# Reading a minibinder's interface with a HEPN domain protein

The starting design is a 69-residue minibinder that lays a helix, two strands and their loops against a largely helical surface of its target, a HEPN domain-containing protein from Candidatus Nomurabacteria. All structures and binding effects here are computed predictions, not experimental observations.

Target: MSNQELIKFWFNSSKKDWEVVAVLMRSKSYMHALFFSHLSLEKYLKGMIVSNGGESPISHDLLLLAKRAKINLTDEHAKLLYEVNAFNIKARYDDYKNSFYKKATSEFTKKYISKINKFIIWLKKQ

Starting design: MEEEFKKLSRKAKEEAKEILEEAVENEFDGVRVIVFDDDDDDDDFLSFNVDKDQLSEVLSIAERVLAAD

Computed backbone of the complex, before any changes:
């Protein structure tokens, strides 16, 4: 796969996952909307890394990815990425899934989806 | 899109316009507009993608709707 094809792959895959977020929000599947919002942001950052000539690491850690993309995060954005990292469901099903499911209310989810969308817009300016 | 945009609260309309303005000002290839009203009952959020070729037209619609408010 050429470098230009890899760049397009990451950004297109990010765009597709973001479209899934909207579908999940309409069906009130909030836990999954948050999961896909993390996945979309992860792929966007990987696209930025490859665009800078770097190699995309095998990682779901948004703070690591932002550092590798050479992004100068504000304190507010760094806090957001720390919090959004929790939406990538790698924890054991029983404890983490049950706890996260209860936290993923309509208000909680709308707040984070709005913040993530604004962060992506900010990234496009970088 | 215009009819759905008219249904939003003024606050949500202004947020959508701000996103569109930033996309036009910075010459983005496109932008996804997603804005929520205060209602937890689902039906009052707007989500749509705007390609580069449509950014100015969609912004003009948003401006016209807000001006008629």
């Amino acid at each position: 796969m050429s470098n230009q094809e890899l760049i397009k792959f990451w950004f297109n895959s990010s765009k597709k996952d973001w479209e899934v977020v909207a579908v999940l929000m309409r069906s009130k599947s909030y836990m999954h909307a948050l999961f896909f919002s993390h996945l979309s942001l992860e792929k966007y950052l990987k696209g930025m890394i490859v665009s800078n000539g770097g190699e995309s690491p095998i990682s779901h850690d948004l703070l690591l990815l932002a550092k590798r993309a050479k992004i100068n995060l504000t304190d507010e954005h760094a806090k957001l990425l720390y919090e959004v990292n929790a939406f990538n469901i790698k924890a054991r099903y029983d404890d983490y899934k049950n706890s996260f499911y209860k936290k993923a209310t309509s208000e909680f989810t709308k707040k984070y989806i709005s913040k993530i969308n604004k962060f992506i817009i900010w990234l496009k300016k970088q | 899109m215009e009819e759905e945009f008219k249904k939003l609260s003024r606050k949500a309309k202004e947020e959508a316009k701000e996103i569109l303005e930033e996309a036009v000002e910075n010459e983005f290839d496109g932008v996804r507009v997603i804005v929520f009203d205060d209602d937890d009952d689902d039906d009052d959020f707007l989500s749509f993608n705007v390609d580069k070729d449509q950014l100015s037209e969609v912004l003009s619609i948003a401006e016209r709707v807000l001006a008629a408010d």

On the binder's second helix, I19 rests on target I121, while E22 and N26 meet target K125. The first strand carries R32, I34 and F36 past target W18, N117 and I113, and the second sets F45 against target M25 and R26. Residues belong to the binder unless marked as the target's. Each variant is compared with the working design, the best one so far.

## The strands and the acidic loop

Problem: Are I19->L and F36->E tolerated without loss of affinity?

Solution: No, predicted affinity falls. I19 lies on target I121, and F36 sits among target M25, K110, I113 and S114. The variant cannot be placed reliably. A charge probably suits the ring's greasy surroundings poorly, but neither mutation is isolated.

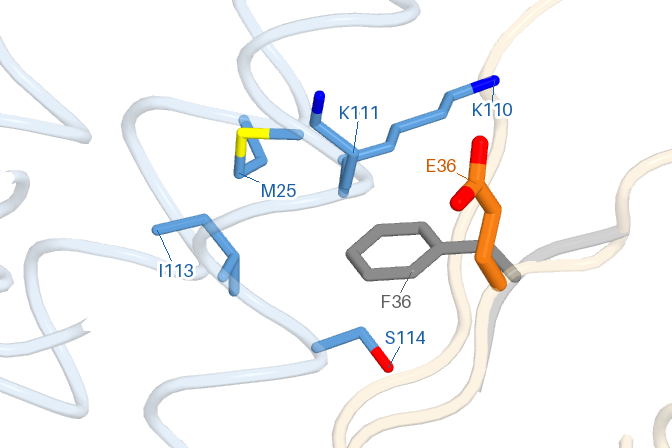
F36->E near target M25, K110 and I113, with the old side chain gray, the new one orange and target residues blue. Dashes in these pictures mark polar contacts in a single prediction; only those that persist from model to model count as bonds in the text.

Problem: True or false: D39->Q with F45->L changes binding very little.

Solution: False; modelled binding deteriorates. D39 has a backbone hydrogen bond with target K110, and F45 covers target M25 and R26. No dependable pose emerges afterward. Leucine may fit that patch less well, though the loop mutation could contribute.

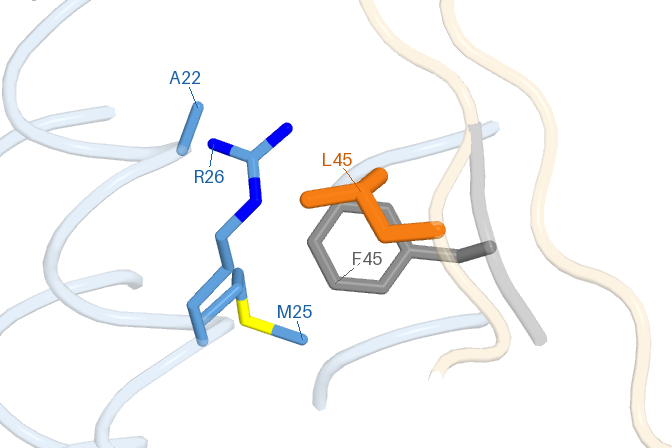
F45->L beside target A22, M25 and R26.

Problem: Would the binder bind better or worse after R32->F and D42->E?

Solution: Worse, by prediction. R32 lies against target W18 and forms a salt bridge with target E19, while D42 pairs with target K28. Phenylalanine removes one charge and glutamate extends the other's reach, but the variant's placement is too uncertain to show which matters.

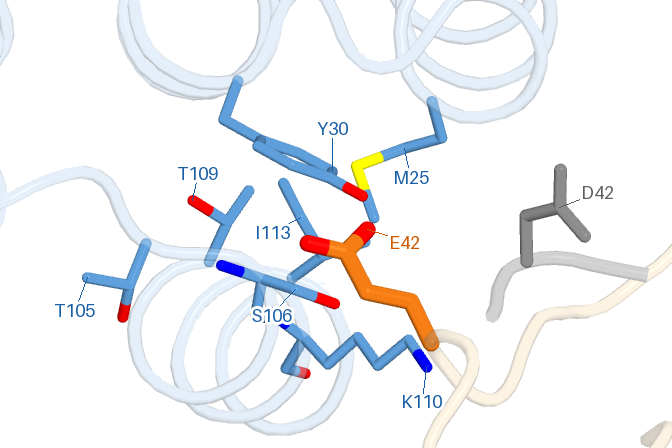
D42->E with target M25, Y30 and K110.

Problem: If the variant with D40->M and F45->W were made, would it lose grip on the target?

Solution: Yes, its grip is expected to loosen, and no clear binding mode is found. D40 only grazes target S106 and K110, so crowding by tryptophan at target M25 and R26 is a plausible, unproven cause.

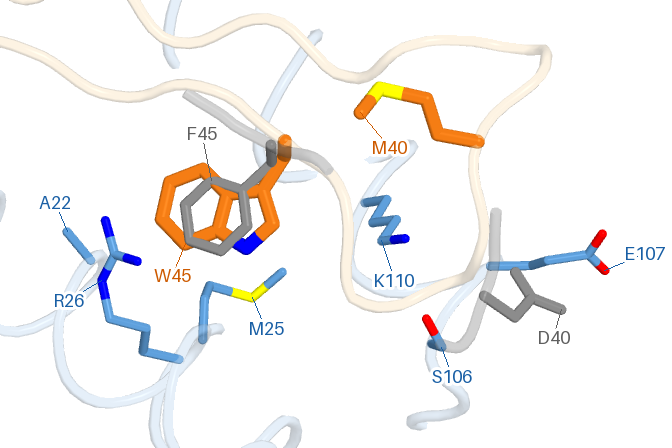
F45->W and D40->M with target M25, R26, S106 and K110.

Problem: Is N49->D tolerated without loss of affinity?

Solution: No, computed affinity drops. N49 just brushes target K15, and an acid near lysine might seem helpful, yet the variant has no convincing pose. The contacts do not explain this.

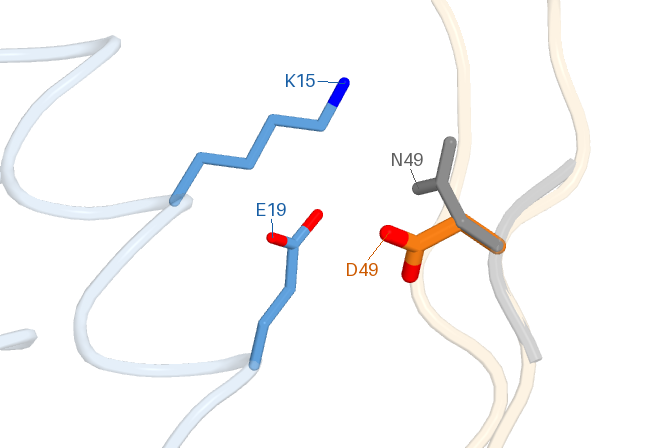
N49->D near target K15 and E19.

Problem: True or false: compared with the working design, D40->E changes binding very little.

Solution: True, as modelled. Both acids skim target K110, consistent with a peripheral position, although the backbone hydrogen bond between R32 and target N117 disappears. The mutation is not kept.

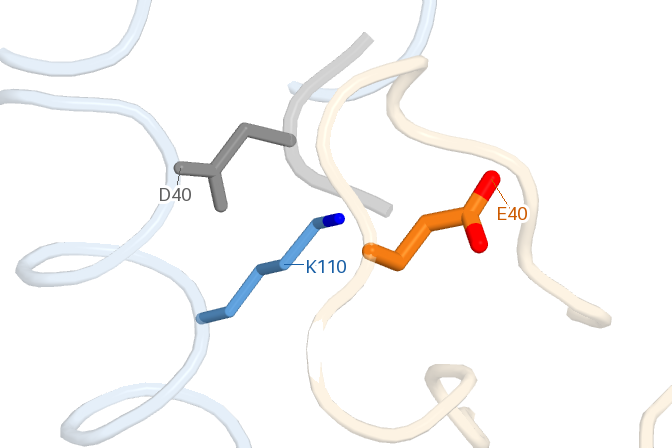
D40->E beside target K110.

## The second helix and nearby positions

Problem: Would binding be better or worse after F28->Y and D40->M?

Solution: Worse, the prediction says. F28 nestles against target I121, K124 and K125, whereas D40 hardly reaches the target. The added hydroxyl may be awkward there, but the new pose is unresolved, and D40->M also appears in an earlier losing pair.

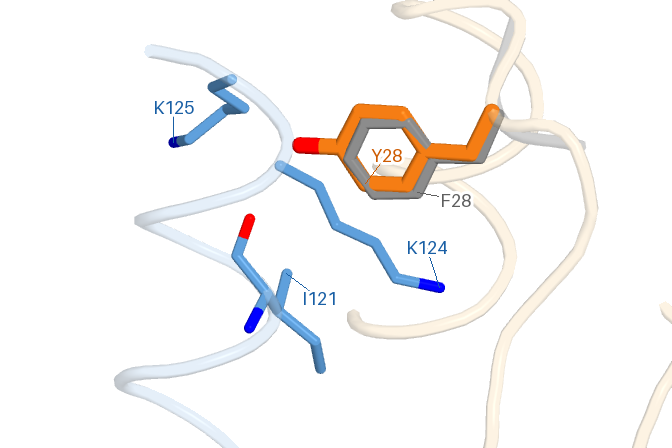
F28->Y among target I121, K124 and K125.

Problem: Would a variant carrying E22->Q and N49->T lose grip?

Solution: Yes, its modelled grip loosens, leaving no trustworthy pose. Neutral glutamine cannot keep the salt bridge from E22 to target K125. That may matter, but so may replacing N49 near target K15, which is already costly with aspartate.

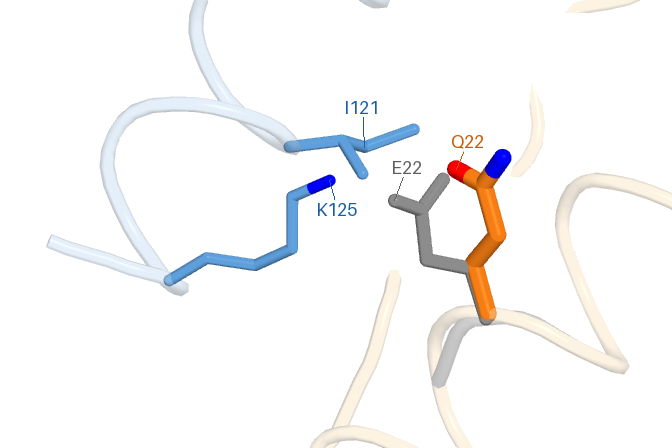
E22->Q beside target I121 and K125.

Problem: Are I19->E and F36->I tolerated without loss of affinity?

Solution: No, affinity is predicted to decline. The complex cannot be modelled with confidence. A charge beside target I121 could be unfavorable, and isoleucine may fail to span target M25, K110, I113 and S114 as the ring does.

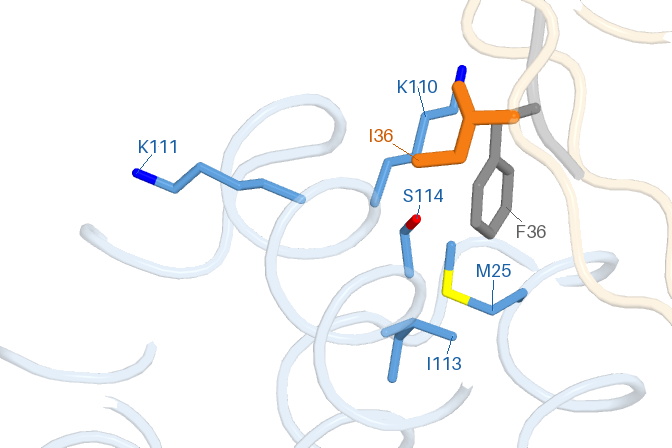
F36->I near target M25, K110, I113 and S114.

## The first strand and its flanking loops

Problem: True or false: D37->N with D40->P changes binding very little.

Solution: False; predicted binding improves, and both mutations enter the working design. Both aspartates only graze the target; N37 has no lasting contact, and P40 skims target K110. Elsewhere, R32 gains target K15, I34 trades target N117 for target A22 and I113, and F28 and V31 leave target I121. A stiffer, less acidic loop may reseat the strand.

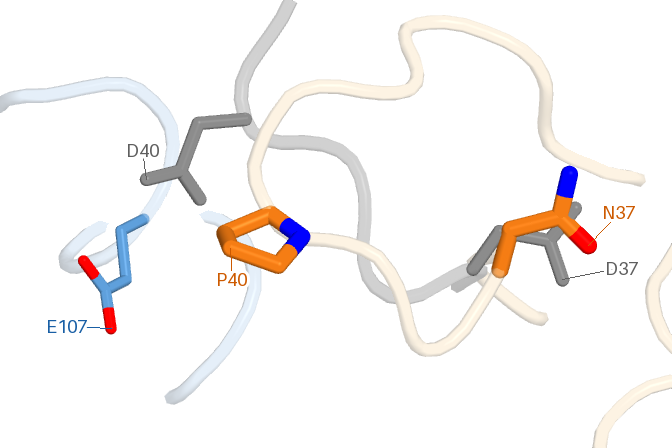
D40->P and D37->N with target E107.

Problem: Would the binder bind better or worse after F28->L and I34->M?

Solution: Much better, by prediction, and both are carried forward. L28 keeps the contacts with target K124 and K125. M34 keeps target W18, A22 and I113 but drops target V21. E15, V31 and D43 now lean on target K118, I121 and K28 respectively, while R32 leaves target K15. The smaller leucine and flexible methionine may let the interface settle, though their shares cannot be separated.

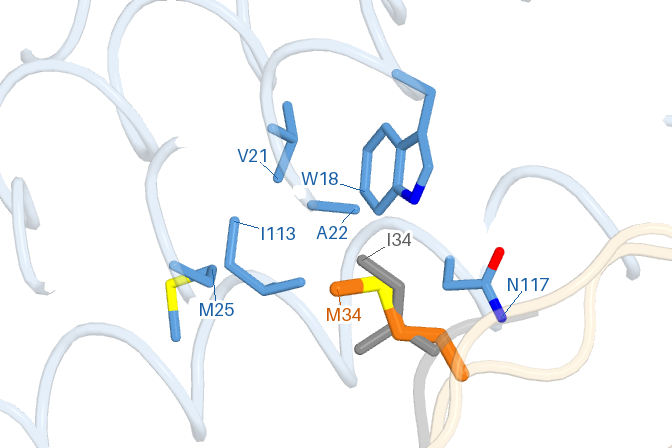
I34->M among target W18, V21, A22 and I113.

Problem: If E15->K and F36->M were introduced, would the binder lose grip?

Solution: Yes, its computed grip loosens sharply, with no reliable pose. E15 hydrogen-bonds to target S114 and pairs with target K118, which lysine would probably repel. Methionine also removes the flat ring from target M25, K110 and I113.

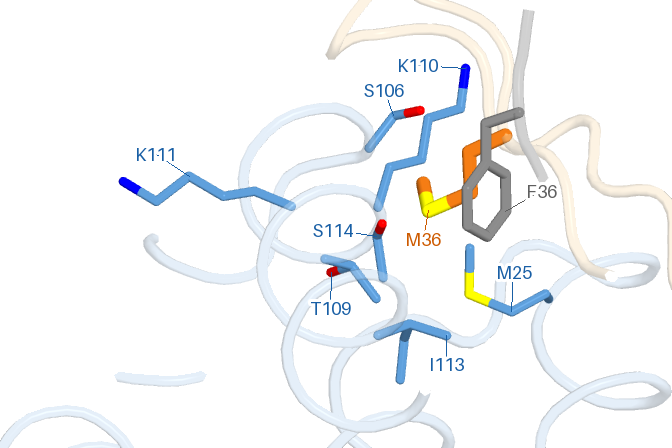
F36->M near target M25, K110 and I113.

Problem: Is N37->S tolerated without loss of affinity?

Solution: No, modelled affinity falls, so N37 stays. In the working design it brushes target K110, whereas serine has no steady partner. R32 gains hydrogen bonds to target S14 and S40, but E15 and D43 lose their packing against target K118 and K28. The effect seems indirect.

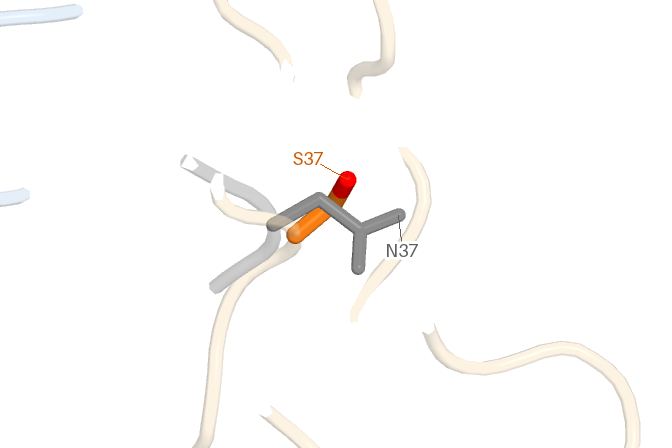
N37->S, with no target residue close enough to draw.

Problem: True or false: R32->W with D44->N changes binding very little.

Solution: False; computed binding improves, and both are kept. Like arginine, W32 touches target W18 and has a backbone hydrogen bond with target N117, but it also reaches target S14, K15, Y44, I120 and K124. M34 adds target V21 and a backbone hydrogen bond to target N117, and N49 settles on target K15, while E15 and D43 lose some packing. Position 44 has no stable contact before or after, so the broad indole is the likelier cause, though it is not tested alone.

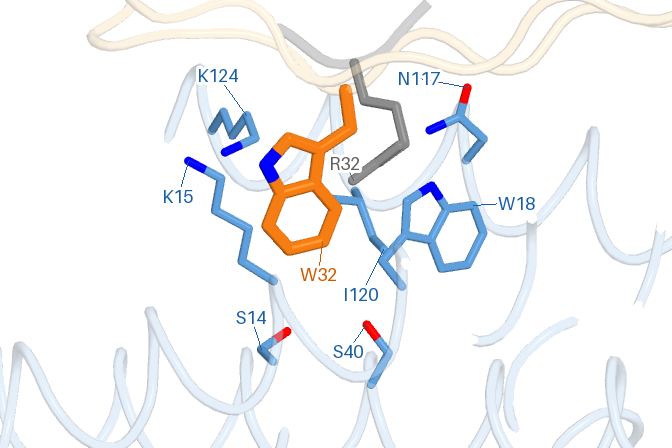
R32->W among target K15, W18, N117 and I120.

## Across the sheet and helix

Problem: Would binding be better or worse after F36->A and F45->Y?

Solution: Far worse, as predicted, and the binder finds no definite position. Alanine presumably leaves a gap at target M25, K110 and I113, while tyrosine brings a hydroxyl toward target M25 and R26. Either or both could be responsible.

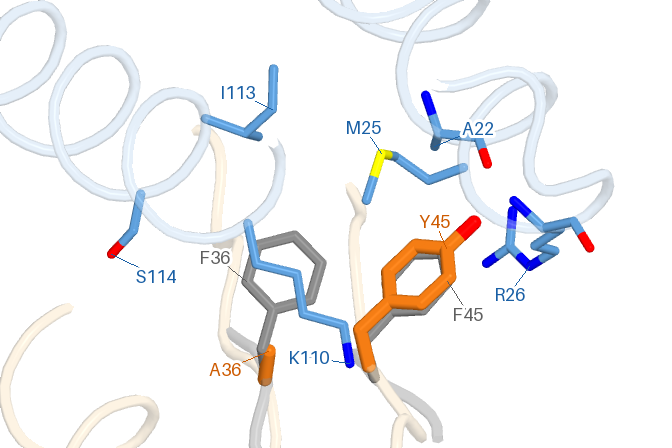
F36->A and F45->Y with target M25, R26, K110 and I113.

Problem: If the V33->E variant were made, would it lose grip?

Solution: Yes, its predicted grip weakens greatly. V33 scarcely meets target N117, and the variant has no credible pose, so contacts explain little. Valine favors strands, and a charge here may disturb the one that presents W32 and M34.

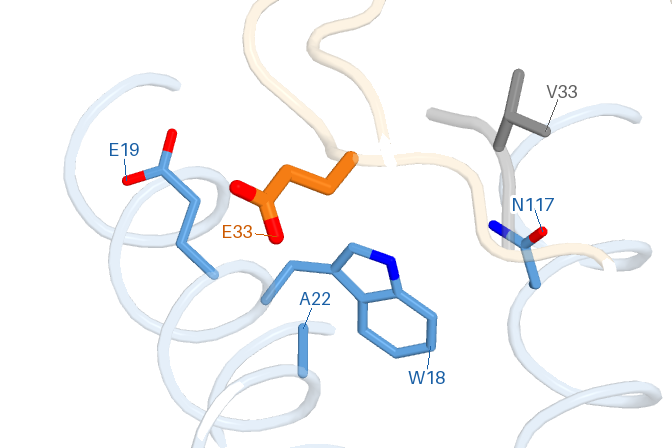
V33->E with target W18, E19, A22 and N117.

Problem: Is I19->Q tolerated without loss of affinity?

Solution: Yes, and predicted affinity even improves, so Q19 joins the working design. It still rests on target I121, which E22 now touches too. F36 regains target S114, and W32 exchanges target S14, Y44 and I120 for target E19. Glutamine may pack through its carbon stem while leaving its amide in water.

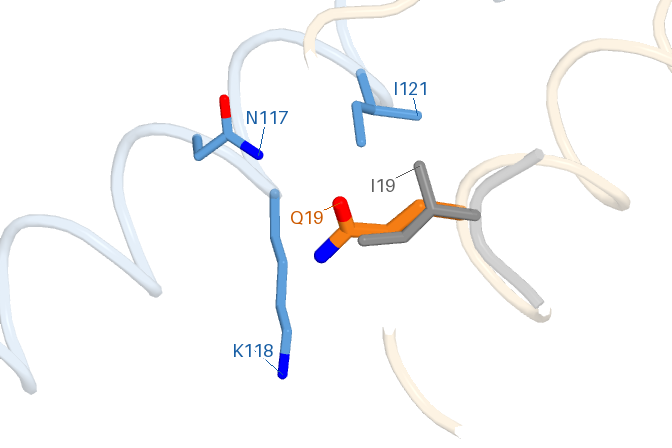
I19->Q near target N117, K118 and I121.

Problem: True or false: D43->R with S47->Y changes binding very little.

Solution: False; modelled binding deteriorates severely. The salt bridge from D43 to target K28 gives way to a hydrogen bond with the backbone of target R26. Y47 presses on target A22, which serine only grazes, and F45 joins it. However, E22 loses target I121, F36 loses target S114, and D42 loses its backbone hydrogen bond with target K110. Charge reversal beside basic residues, added bulk, or both may shift the binder.

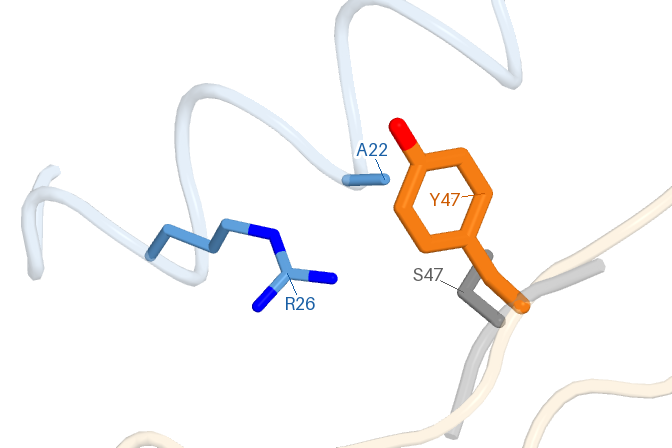
S47->Y beside target A22 and R26.

## The whole interface

The best design carries I19->Q, F28->L, R32->W, I34->M, D37->N, D40->P and D44->N. It is predicted to bind far better than the start, with a confidently modelled interface.

Final design: MEEEFKKLSRKAKEEAKEQLEEAVENELDGVWVMVFNDDPDDDNFLSFNVDKDQLSEVLSIAERVLAAD

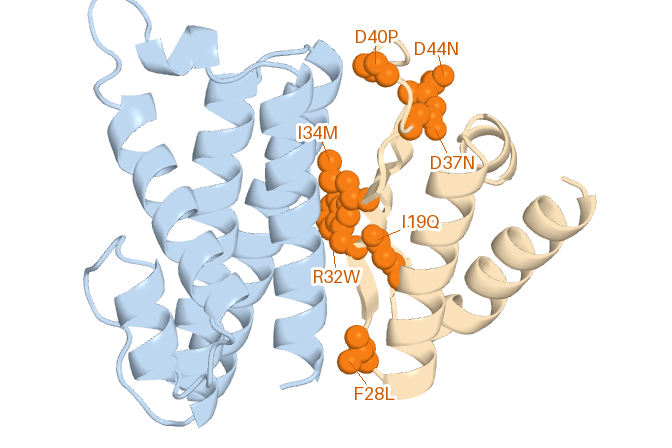
The final complex, with the target pale blue, the binder pale orange and side chains that differ from the start as orange spheres.

The predictions favor large nonpolar side chains along the first strand: W32 on target K15, W18 and E19, and M34 on target W18, A22 and I113, supported by backbone hydrogen bonding to target N117. They also favor phenylalanine at 36 and 45, flanking target M25. Every replacement there fares worse, though always alongside another mutation.

Around target I121, K124 and K125, the preferred set is Q19, E22 and L28. The loop does best with N37, P40 and N44, while retaining D43 opposite target K28. The predictions argue against putting positive charges at 15 or 43, which face target lysines, and single mutations warn against acids at 33 or 49 and serine at 37.